# Shaping a nanobody against a PadR domain

An aspartate, set directly beside another in a helix, marked an acidic edge of the binding site. The target was a transcription regulator PadR N-terminal domain-containing protein from Actinomycetes.

Target sequence: MTRAAFFVLTALADQPRHGYGILRETEELSGGEVQLRVGTLYGVLDRLTADGLIVLDREEVQQGRLRRYYRLTDDGVAALDAEAERMAAGAGAAKRRIAEGRRVRPAAEGPAGLEPPTAPGLAGGYA

Starting nanobody: EVQLLESGGGEVQPGGSLRLSCAASGFTISSYSMHWYRQAPGKQREWVSTITTNGKTQYAESVKGRFTISRDNAKNTLYLQMSSLRAEDTAVYYCARILSTEPGNTVWGQGTLVTVKP

The predicted pose of the binder on its target:
């Protein structure tokens, strides 16, 4: 699942939204990291529709303008939930590895020149 | 020319059944996700069901367990089997091929009326 697809699905998780609403929510949810152009958004929507993850919920005509609202299917909810769980597990693993690295390489390790045969070895750690 | 033509609508009593058909021409139905929508009097058109290119099916919560979408690729025809019909199912039913990247490539049928008498 692409980053854009993830945030588009997330933007639709609480209610159906039209294209502009999806763009705004995607940008907000990603902290500004995902800023989709309109053409890119509609390409993502067509791909998600072809995969069965979203559907066109309804159309409204307001003052001659067509607004299309999209929503998640049950498969869309399941795919989003599985990806969110995978991301949470990966984030947890990364934080554990960072914490383990701090225990193995104490910041108080002096000049990394603890050399054989007279220097007590710390793993070549100089951060 | 790409066209969709619905048929099979009519009047039915509550609890009854109908089968809607949507004959497609000008394209191969199995190459696209195909959809059913409905529009009740005074309401906006709403999604009912989808069948994807790989045959996965999806349903709106209001029809789940009562409606079945299917297709016959040899006849290039989409179906909606409706059972346990209720008064709130009264609507004009449309089949559709939806494309967002090129709105002119979205195709709607003209609709078929289903009336469930109270």
């Amino acid at each position: 699942m692409t980053r854009a697809a993830f945030f588009v699905l997330t933007a639709l998780a609480d209610q159906p939204r039209h294209g502009y609403g999806i763009l705004r929510e995607t940008e907000e949810l990603s902290g500004g990291e995902v800023q989709l152009r309109v053409g890119t958004l509609y390409g993502v929507l067509d791909r998600l529709t072809a995969d069965g993850l979203i559907v066109l919920d309804r159309e409204e005509v307001q003052q001659g303008r067509l607004r299309r609202y999209y929503r998640l299917t049950d498969d869309g909810v399941a795919a989003l939930d599985a990806e969110a769980e995978r991301m949470a597990a990966g984030a947890g693993a990364a934080k554990r590895r960072i914490a383990e690295g701090r225990r193995v390489r104490p910041a108080a390790e002096g000049p990394a020149g603890l050399e054989p045969p007279t220097a007590p070895g710390l793993a070549g750690g100089y951060a | 020319e790409v066209q969709l033509l619905e048929s099979g609508g009519g009047e039915v009593q509550p609890g009854g059944s109908l089968r809607l058909s949507c004959a497609a021409s000008g394209f191969t139905i199995s190459s696209y996700s195909m959809h059913w929508y409905r529009q009740a009097p005074g309401k906006q058109r709403e999604w009912v069901s989808t069948i994807t290119t790989n045959g996965k099916t999806q349903y709106a919560e209001s029809v789940k367990g009562r409606f079945t979408i299917s297709r016959d690729n040899a006849k290039n025809t989409l179906y909606l089997q409706m059972s346990s019909l209720r008064a709130e199912d009264t609507a004009v039913y449309y089949c559709a091929r939806i494309l967002s990247t090129e709105p002119g490539n979205t195709v709607w049928g003209q609709g078929t009326l289903v009336t469930v008498k109270p």

All structures and effects on binding were computed, so they are plausible estimates rather than measurements. Numbering ran sequentially along each chain, not by an antibody scheme. Each round made swaps in the binding loops (CDRs) of the best design so far.

## Round 1: Positions 33, 52 and 100

The binder received glycine in place of Ser33, serine in place of Thr52 and tyrosine in place of Ser100. Ser33 and Thr52 had only grazed the target, while Ser100, in CDR3, rested on target Tyr42 and hydrogen-bonded to Asp46 and Tyr70. The variant was a far poorer predicted binder. It had no reliable pose, and no single swap could be blamed.

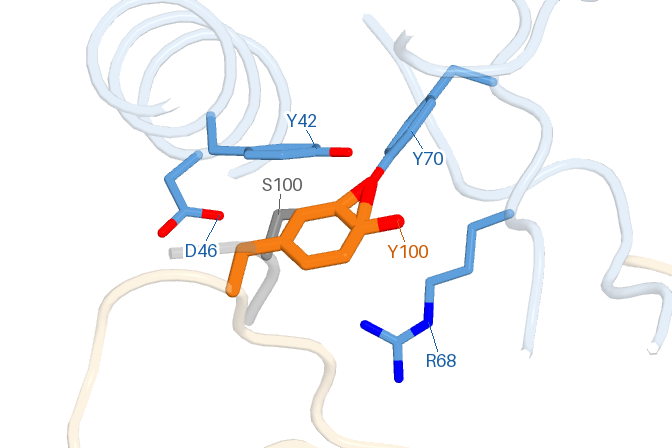
Tyrosine (orange) in place of Ser100 (gray), with target Tyr42, Asp46, Arg68 and Tyr70 (blue). These views use one predicted model apiece and draw its polar contacts as dashes; some don't hold up in repeat predictions, and the text doesn't count them.

## Round 2: Position 33

Glycine in place of Ser33 was tested alone, where CDR1 brushed target Thr49 and Ala50. This was expected to reduce affinity. No dependable complex emerged, though glycine's flexibility may have loosened the loop.

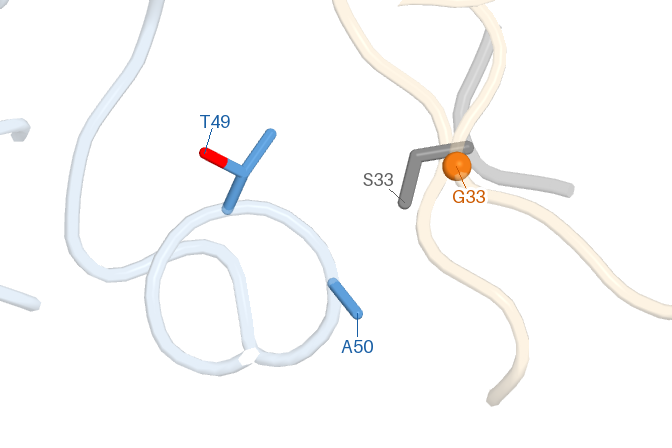
Glycine in place of Ser33, near target Thr49 and Ala50.

## Round 3: Position 33

Aspartate in place of Ser33 brought a charge to the same light contact. Predicted affinity fell sharply. The pose was uncertain, but a carboxylate plausibly suited this already acidic surface poorly.

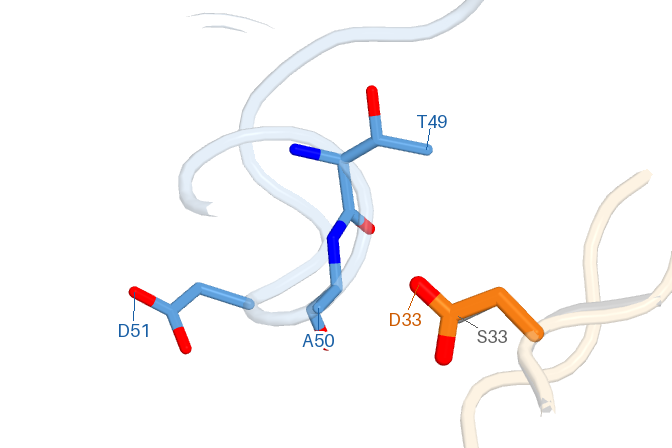
Aspartate in place of Ser33, laid onto the earlier pose beside target Thr49, Ala50 and Asp51.

## Round 4: Position 56

CDR2 took arginine in place of Lys56, which had formed a salt bridge with target Asp75. The swap was expected to enhance affinity and was carried forward. Arginine kept the bridge, and binder Ser33 gained a hydrogen bond to the backbone of target Ala50. Arginine's broad guanidinium group may have met the carboxylate more favorably.

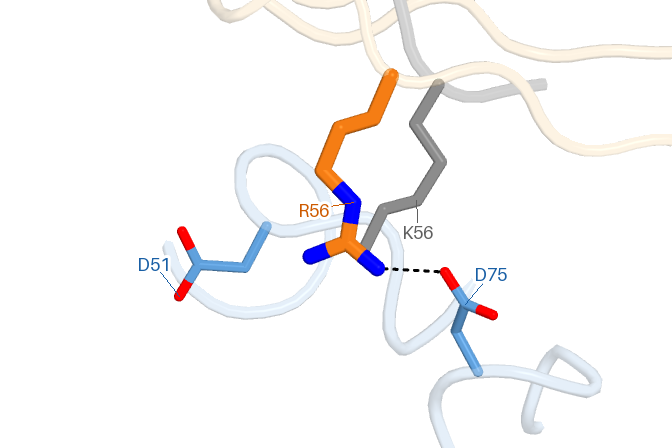
Arginine in place of Lys56, with target Asp51 and Asp75.

## Round 5: Position 100

Arginine went in place of Ser100, the neighbor of target Tyr42, Asp46 and Tyr70. The result was a much poorer predicted binder that could not be placed reliably. Despite the nearby negative charge, arginine was perhaps too long for the space.

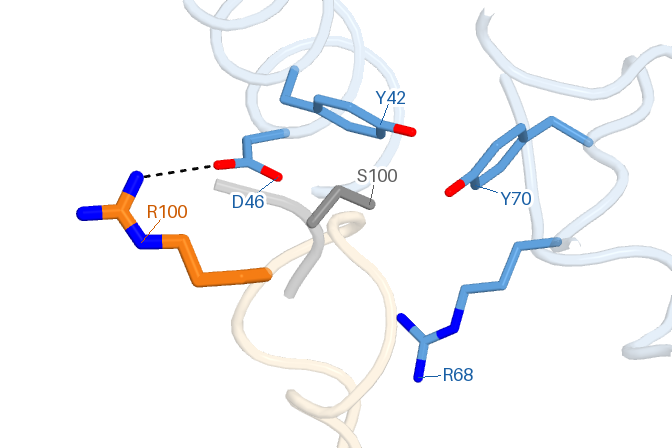
Arginine in place of Ser100, among target Tyr42, Asp46, Arg68 and Tyr70.

## Round 6: Positions 33, 35 and 99

This round combined glycine in place of Ser33, phenylalanine in place of His35 and serine in place of Leu99. Ser33 had bonded to the backbone of target Ala50, His35 had skimmed target Thr49, and Leu99's backbone had bonded to target Arg68. Together they were expected to reduce affinity greatly. No trustworthy pose remained; the glycine, already unfavorable alone, probably contributed.

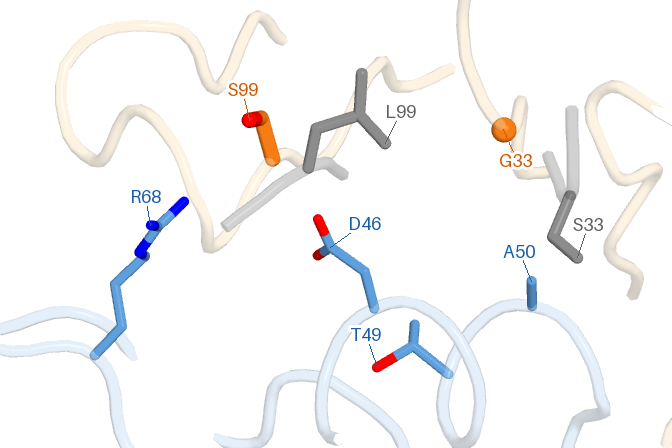
Serine in place of Leu99 and glycine in place of Ser33, with target Asp46, Thr49, Ala50 and Arg68.

## Round 7: Position 58

Asparagine in place of Gln58 shortened a CDR2 side chain that lay against target Thr73 and Asp75 and hydrogen-bonded to the latter. This far better predicted binder became the best design so far. Asparagine kept those contacts and added a hydrogen bond to the backbone of target Gly52, suggesting that the shorter amide fitted more precisely. Binder Trp47 also settled against target Thr73, although Ser33 lost its bond to target Ala50 and binder Trp108 left target Leu56.

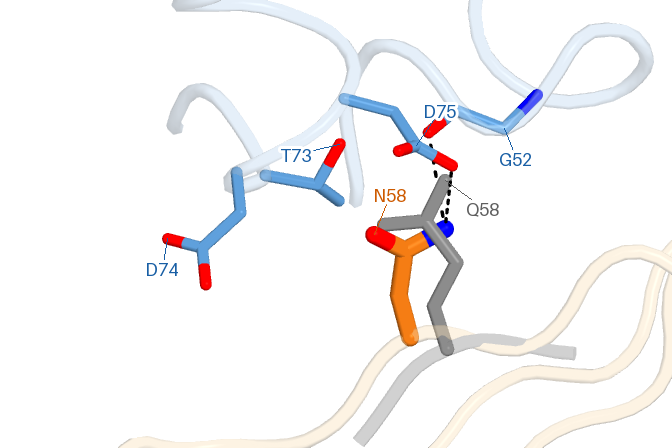
Asparagine in place of Gln58, with target Gly52, Thr73, Asp74 and Asp75.

## Round 8: Positions 53, 100 and 101

The swaps were lysine in place of Thr53, isoleucine in place of Ser100 and lysine in place of Thr101. Thr53 had no stable contact; the other two lay on target Tyr42 and hydrogen-bonded to Asp46, with Ser100 also bonding to target Tyr70. The combination was expected to enhance affinity, and all three were kept.

Ile100 packed against target Leu45, Asp46 and Thr49, Lys101 leaned on target Asp46, and Lys53 found no steady partner. Binder Arg56 gained a bond to the backbone of target Asp51, while Ser33 lost one to that of target Thr49. Nonpolar packing may have outweighed the lost hydrogen bonds, but no swap was isolated.

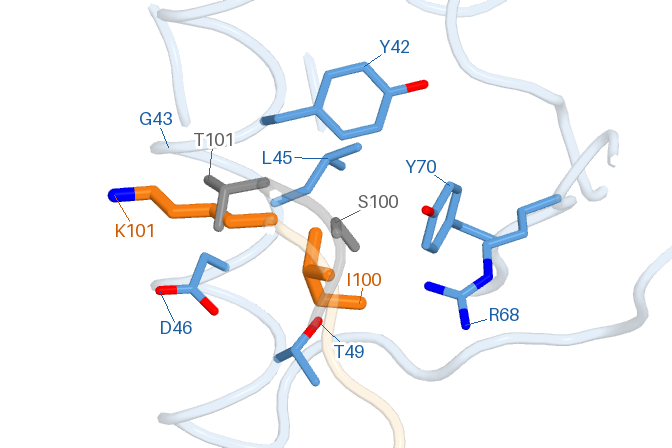
Isoleucine in place of Ser100 and lysine in place of Thr101, near target Tyr42, Leu45, Asp46 and Thr49.

## Round 9: Position 99

Threonine in place of Leu99 altered a CDR3 residue that held target Arg68 through its backbone. Predicted affinity was about the same, so leucine stayed. The bond survived, presumably because it needed no particular side chain, and binder Pro103 came against target Arg68.

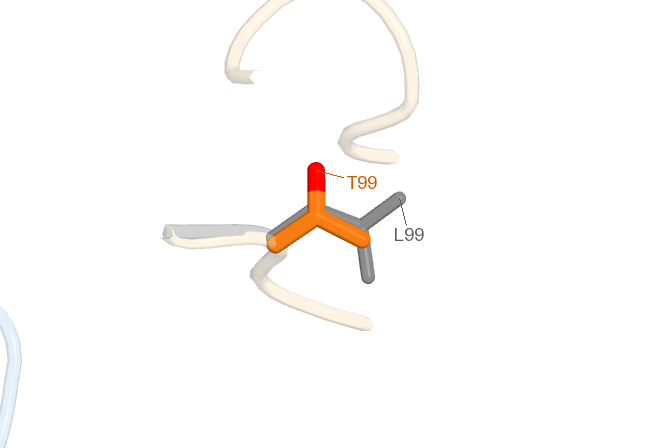
Threonine in place of Leu99, with no target residue close enough to draw.

## Round 10: Position 99

Glycine in place of Leu99 removed the side chain behind that same backbone contact. This made a comparable predicted binder and was not adopted. The bond to target Arg68 again persisted, suggesting that leucine's side chain contributed little.

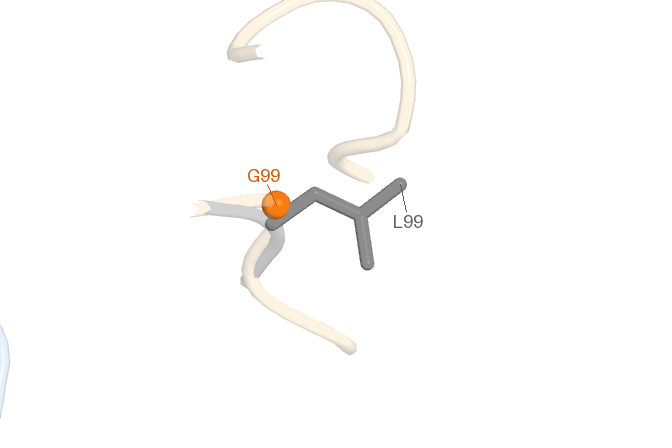
Glycine in place of Leu99, with no target residue near enough to show.

## Round 11: Positions 58, 100 and 101

Glutamine returned in place of Asn58, with alanine in place of both Ile100 and Lys101. Asn58 had engaged target Gly52, Thr73 and Asp75, and the other two had covered the helix around target Asp46. A large reduction in affinity was expected. Gln58 lacked the bonds to the backbones of target Gly52 and Asp75, while both alanines touched target Tyr42 and bonded through their backbones to Asp46. Reversing round 7 probably explained part of the loss.

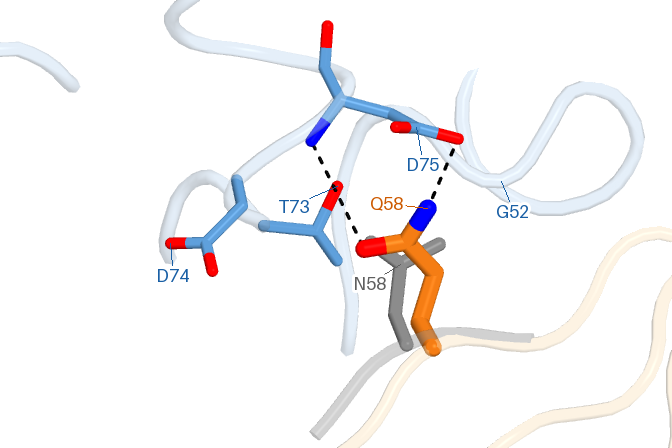
Glutamine in place of Asn58, with target Gly52, Thr73, Asp74 and Asp75.

## Round 12: Position 57

Arginine was tried in place of Thr57, a CDR2 residue in glancing contact with target Asp75. Expected affinity hardly moved, and threonine stayed. Arginine made equally little contact, so its charge apparently went unused.

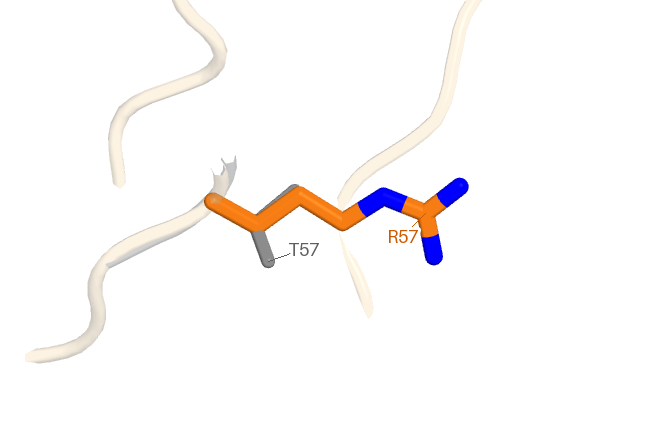
Arginine in place of Thr57, with no target residue within drawing range.

## Round 13: Positions 99, 101 and 106

CDR3 received glutamine in place of Leu99, histidine in place of Lys101 and aspartate in place of Thr106. Leu99 and Thr106 had hydrogen-bonded to target Arg68, and Lys101 had rested on target Asp46. The variant was a poorer predicted binder. His101 kept the packing, and Asp106 formed a salt bridge with target Arg68 but sat near target Glu59. That repulsion may have mattered, as may the lost bonds from position 99 to target Arg68 and from binder Gln44 to target Glu60.

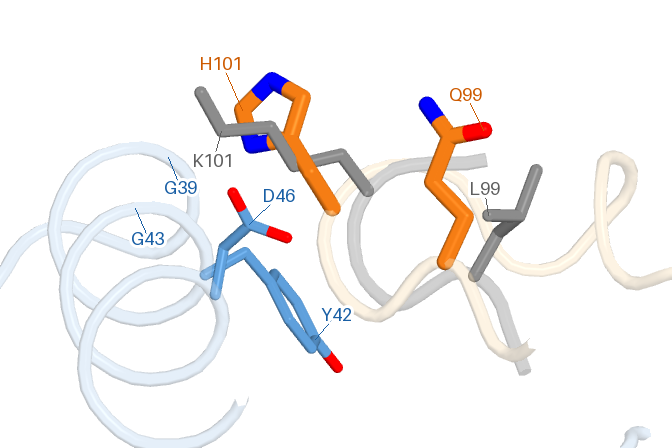
Histidine in place of Lys101 and glutamine in place of Leu99, with target Gly39, Tyr42, Gly43 and Asp46.

## Round 14: Positions 56, 58 and 99

Lysine in place of Arg56 accompanied proline in place of Asn58 and tyrosine in place of Leu99. The CDR2 pair had held target Asp75 and the backbones of Asp51 and Gly52, while Leu99 had bonded to target Arg68. The set was expected to reduce affinity severely. Tyr99 kept its backbone bond, but Lys56 merely touched target Asp51, and Pro58 lay on target Gly52 and Thr73. Releasing Asp75 was a likely cause, despite new contacts at target Ala50.

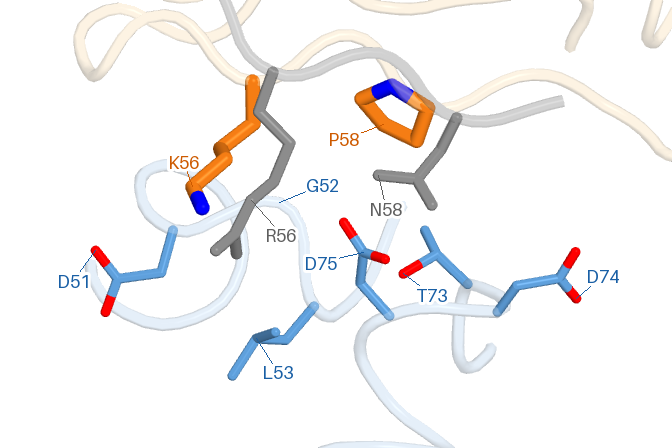
Proline in place of Asn58 and lysine in place of Arg56, near target Asp51, Gly52, Thr73 and Asp75.

## Round 15: Position 58

Tyrosine in place of Asn58 put a ring where the amide had met target Gly52, Thr73 and Asp75. It gave a far poorer predicted binder. Tyrosine bonded instead to the backbones of target Ala50 and Asp51, while binder Arg56 lost its bond to target Asp51 and its packing on Asp75. The bulky ring seemingly disrupted the CDR2 network.

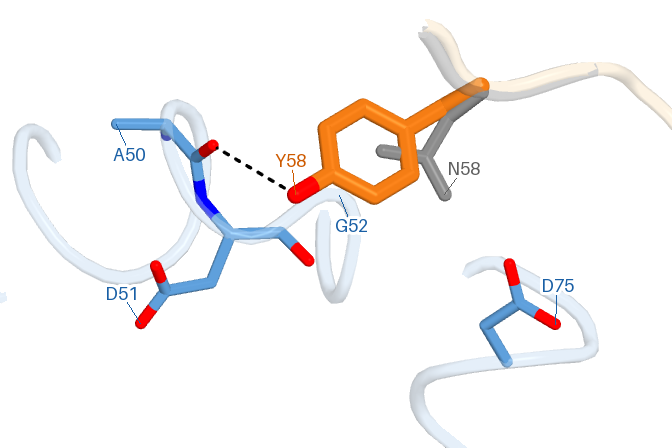
Tyrosine in place of Asn58, with the old binder laid onto the new pose beside target Ala50, Asp51, Gly52 and Asp75.

## Round 16: Position 33

Phenylalanine in place of Ser33 enlarged the residue that skimmed target Thr49 and Ala50. Predicted affinity dropped steeply. There was no credible pose to explain why, though the ring may have lacked room.

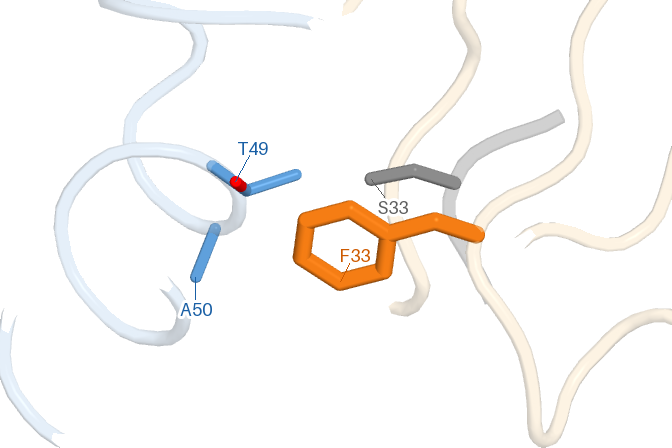
Phenylalanine in place of Ser33, near target Thr49 and Ala50.

## What the predictions favored

The round 8 design was the best overall and a far better predicted binder than the start. It carried Lys53, Arg56, Asn58, Ile100 and Lys101.

Final sequence: EVQLLESGGGEVQPGGSLRLSCAASGFTISSYSMHWYRQAPGKQREWVSTITKNGRTNYAESVKGRFTISRDNAKNTLYLQMSSLRAEDTAVYYCARILIKEPGNTVWGQGTLVTVKP

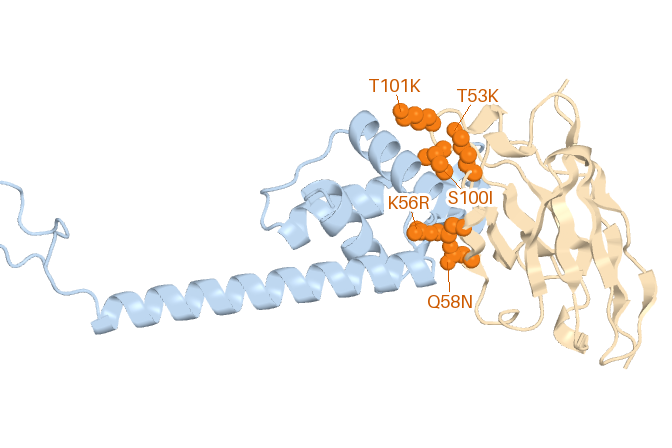
The final complex, with the target pale blue, the binder pale orange and side chains differing from the start as orange spheres.

Unvaried binder residues supplied much of the interface. Tyr37 and Ile98 met target Leu56, Trp47 covered target Val55, Arg71 and Thr73, Gln44 bonded to target Glu60, and Lys64 paired with target Asp74.

In CDR2, the predictions favored arginine at 56 and the short amide of asparagine at 58, which together held target Asp75 and nearby backbone. In CDR3, they favored branched, nonpolar isoleucine at 100 with lysine at 101, supported only as a set with Lys53. Position 99 worked through its backbone and tolerated smaller residues, while position 33 fared best with small, polar serine.

The predictions argued against glycine, aspartate or phenylalanine at 33, tyrosine at 58, arginine at 100, and combinations that loosened the hold on target Asp75.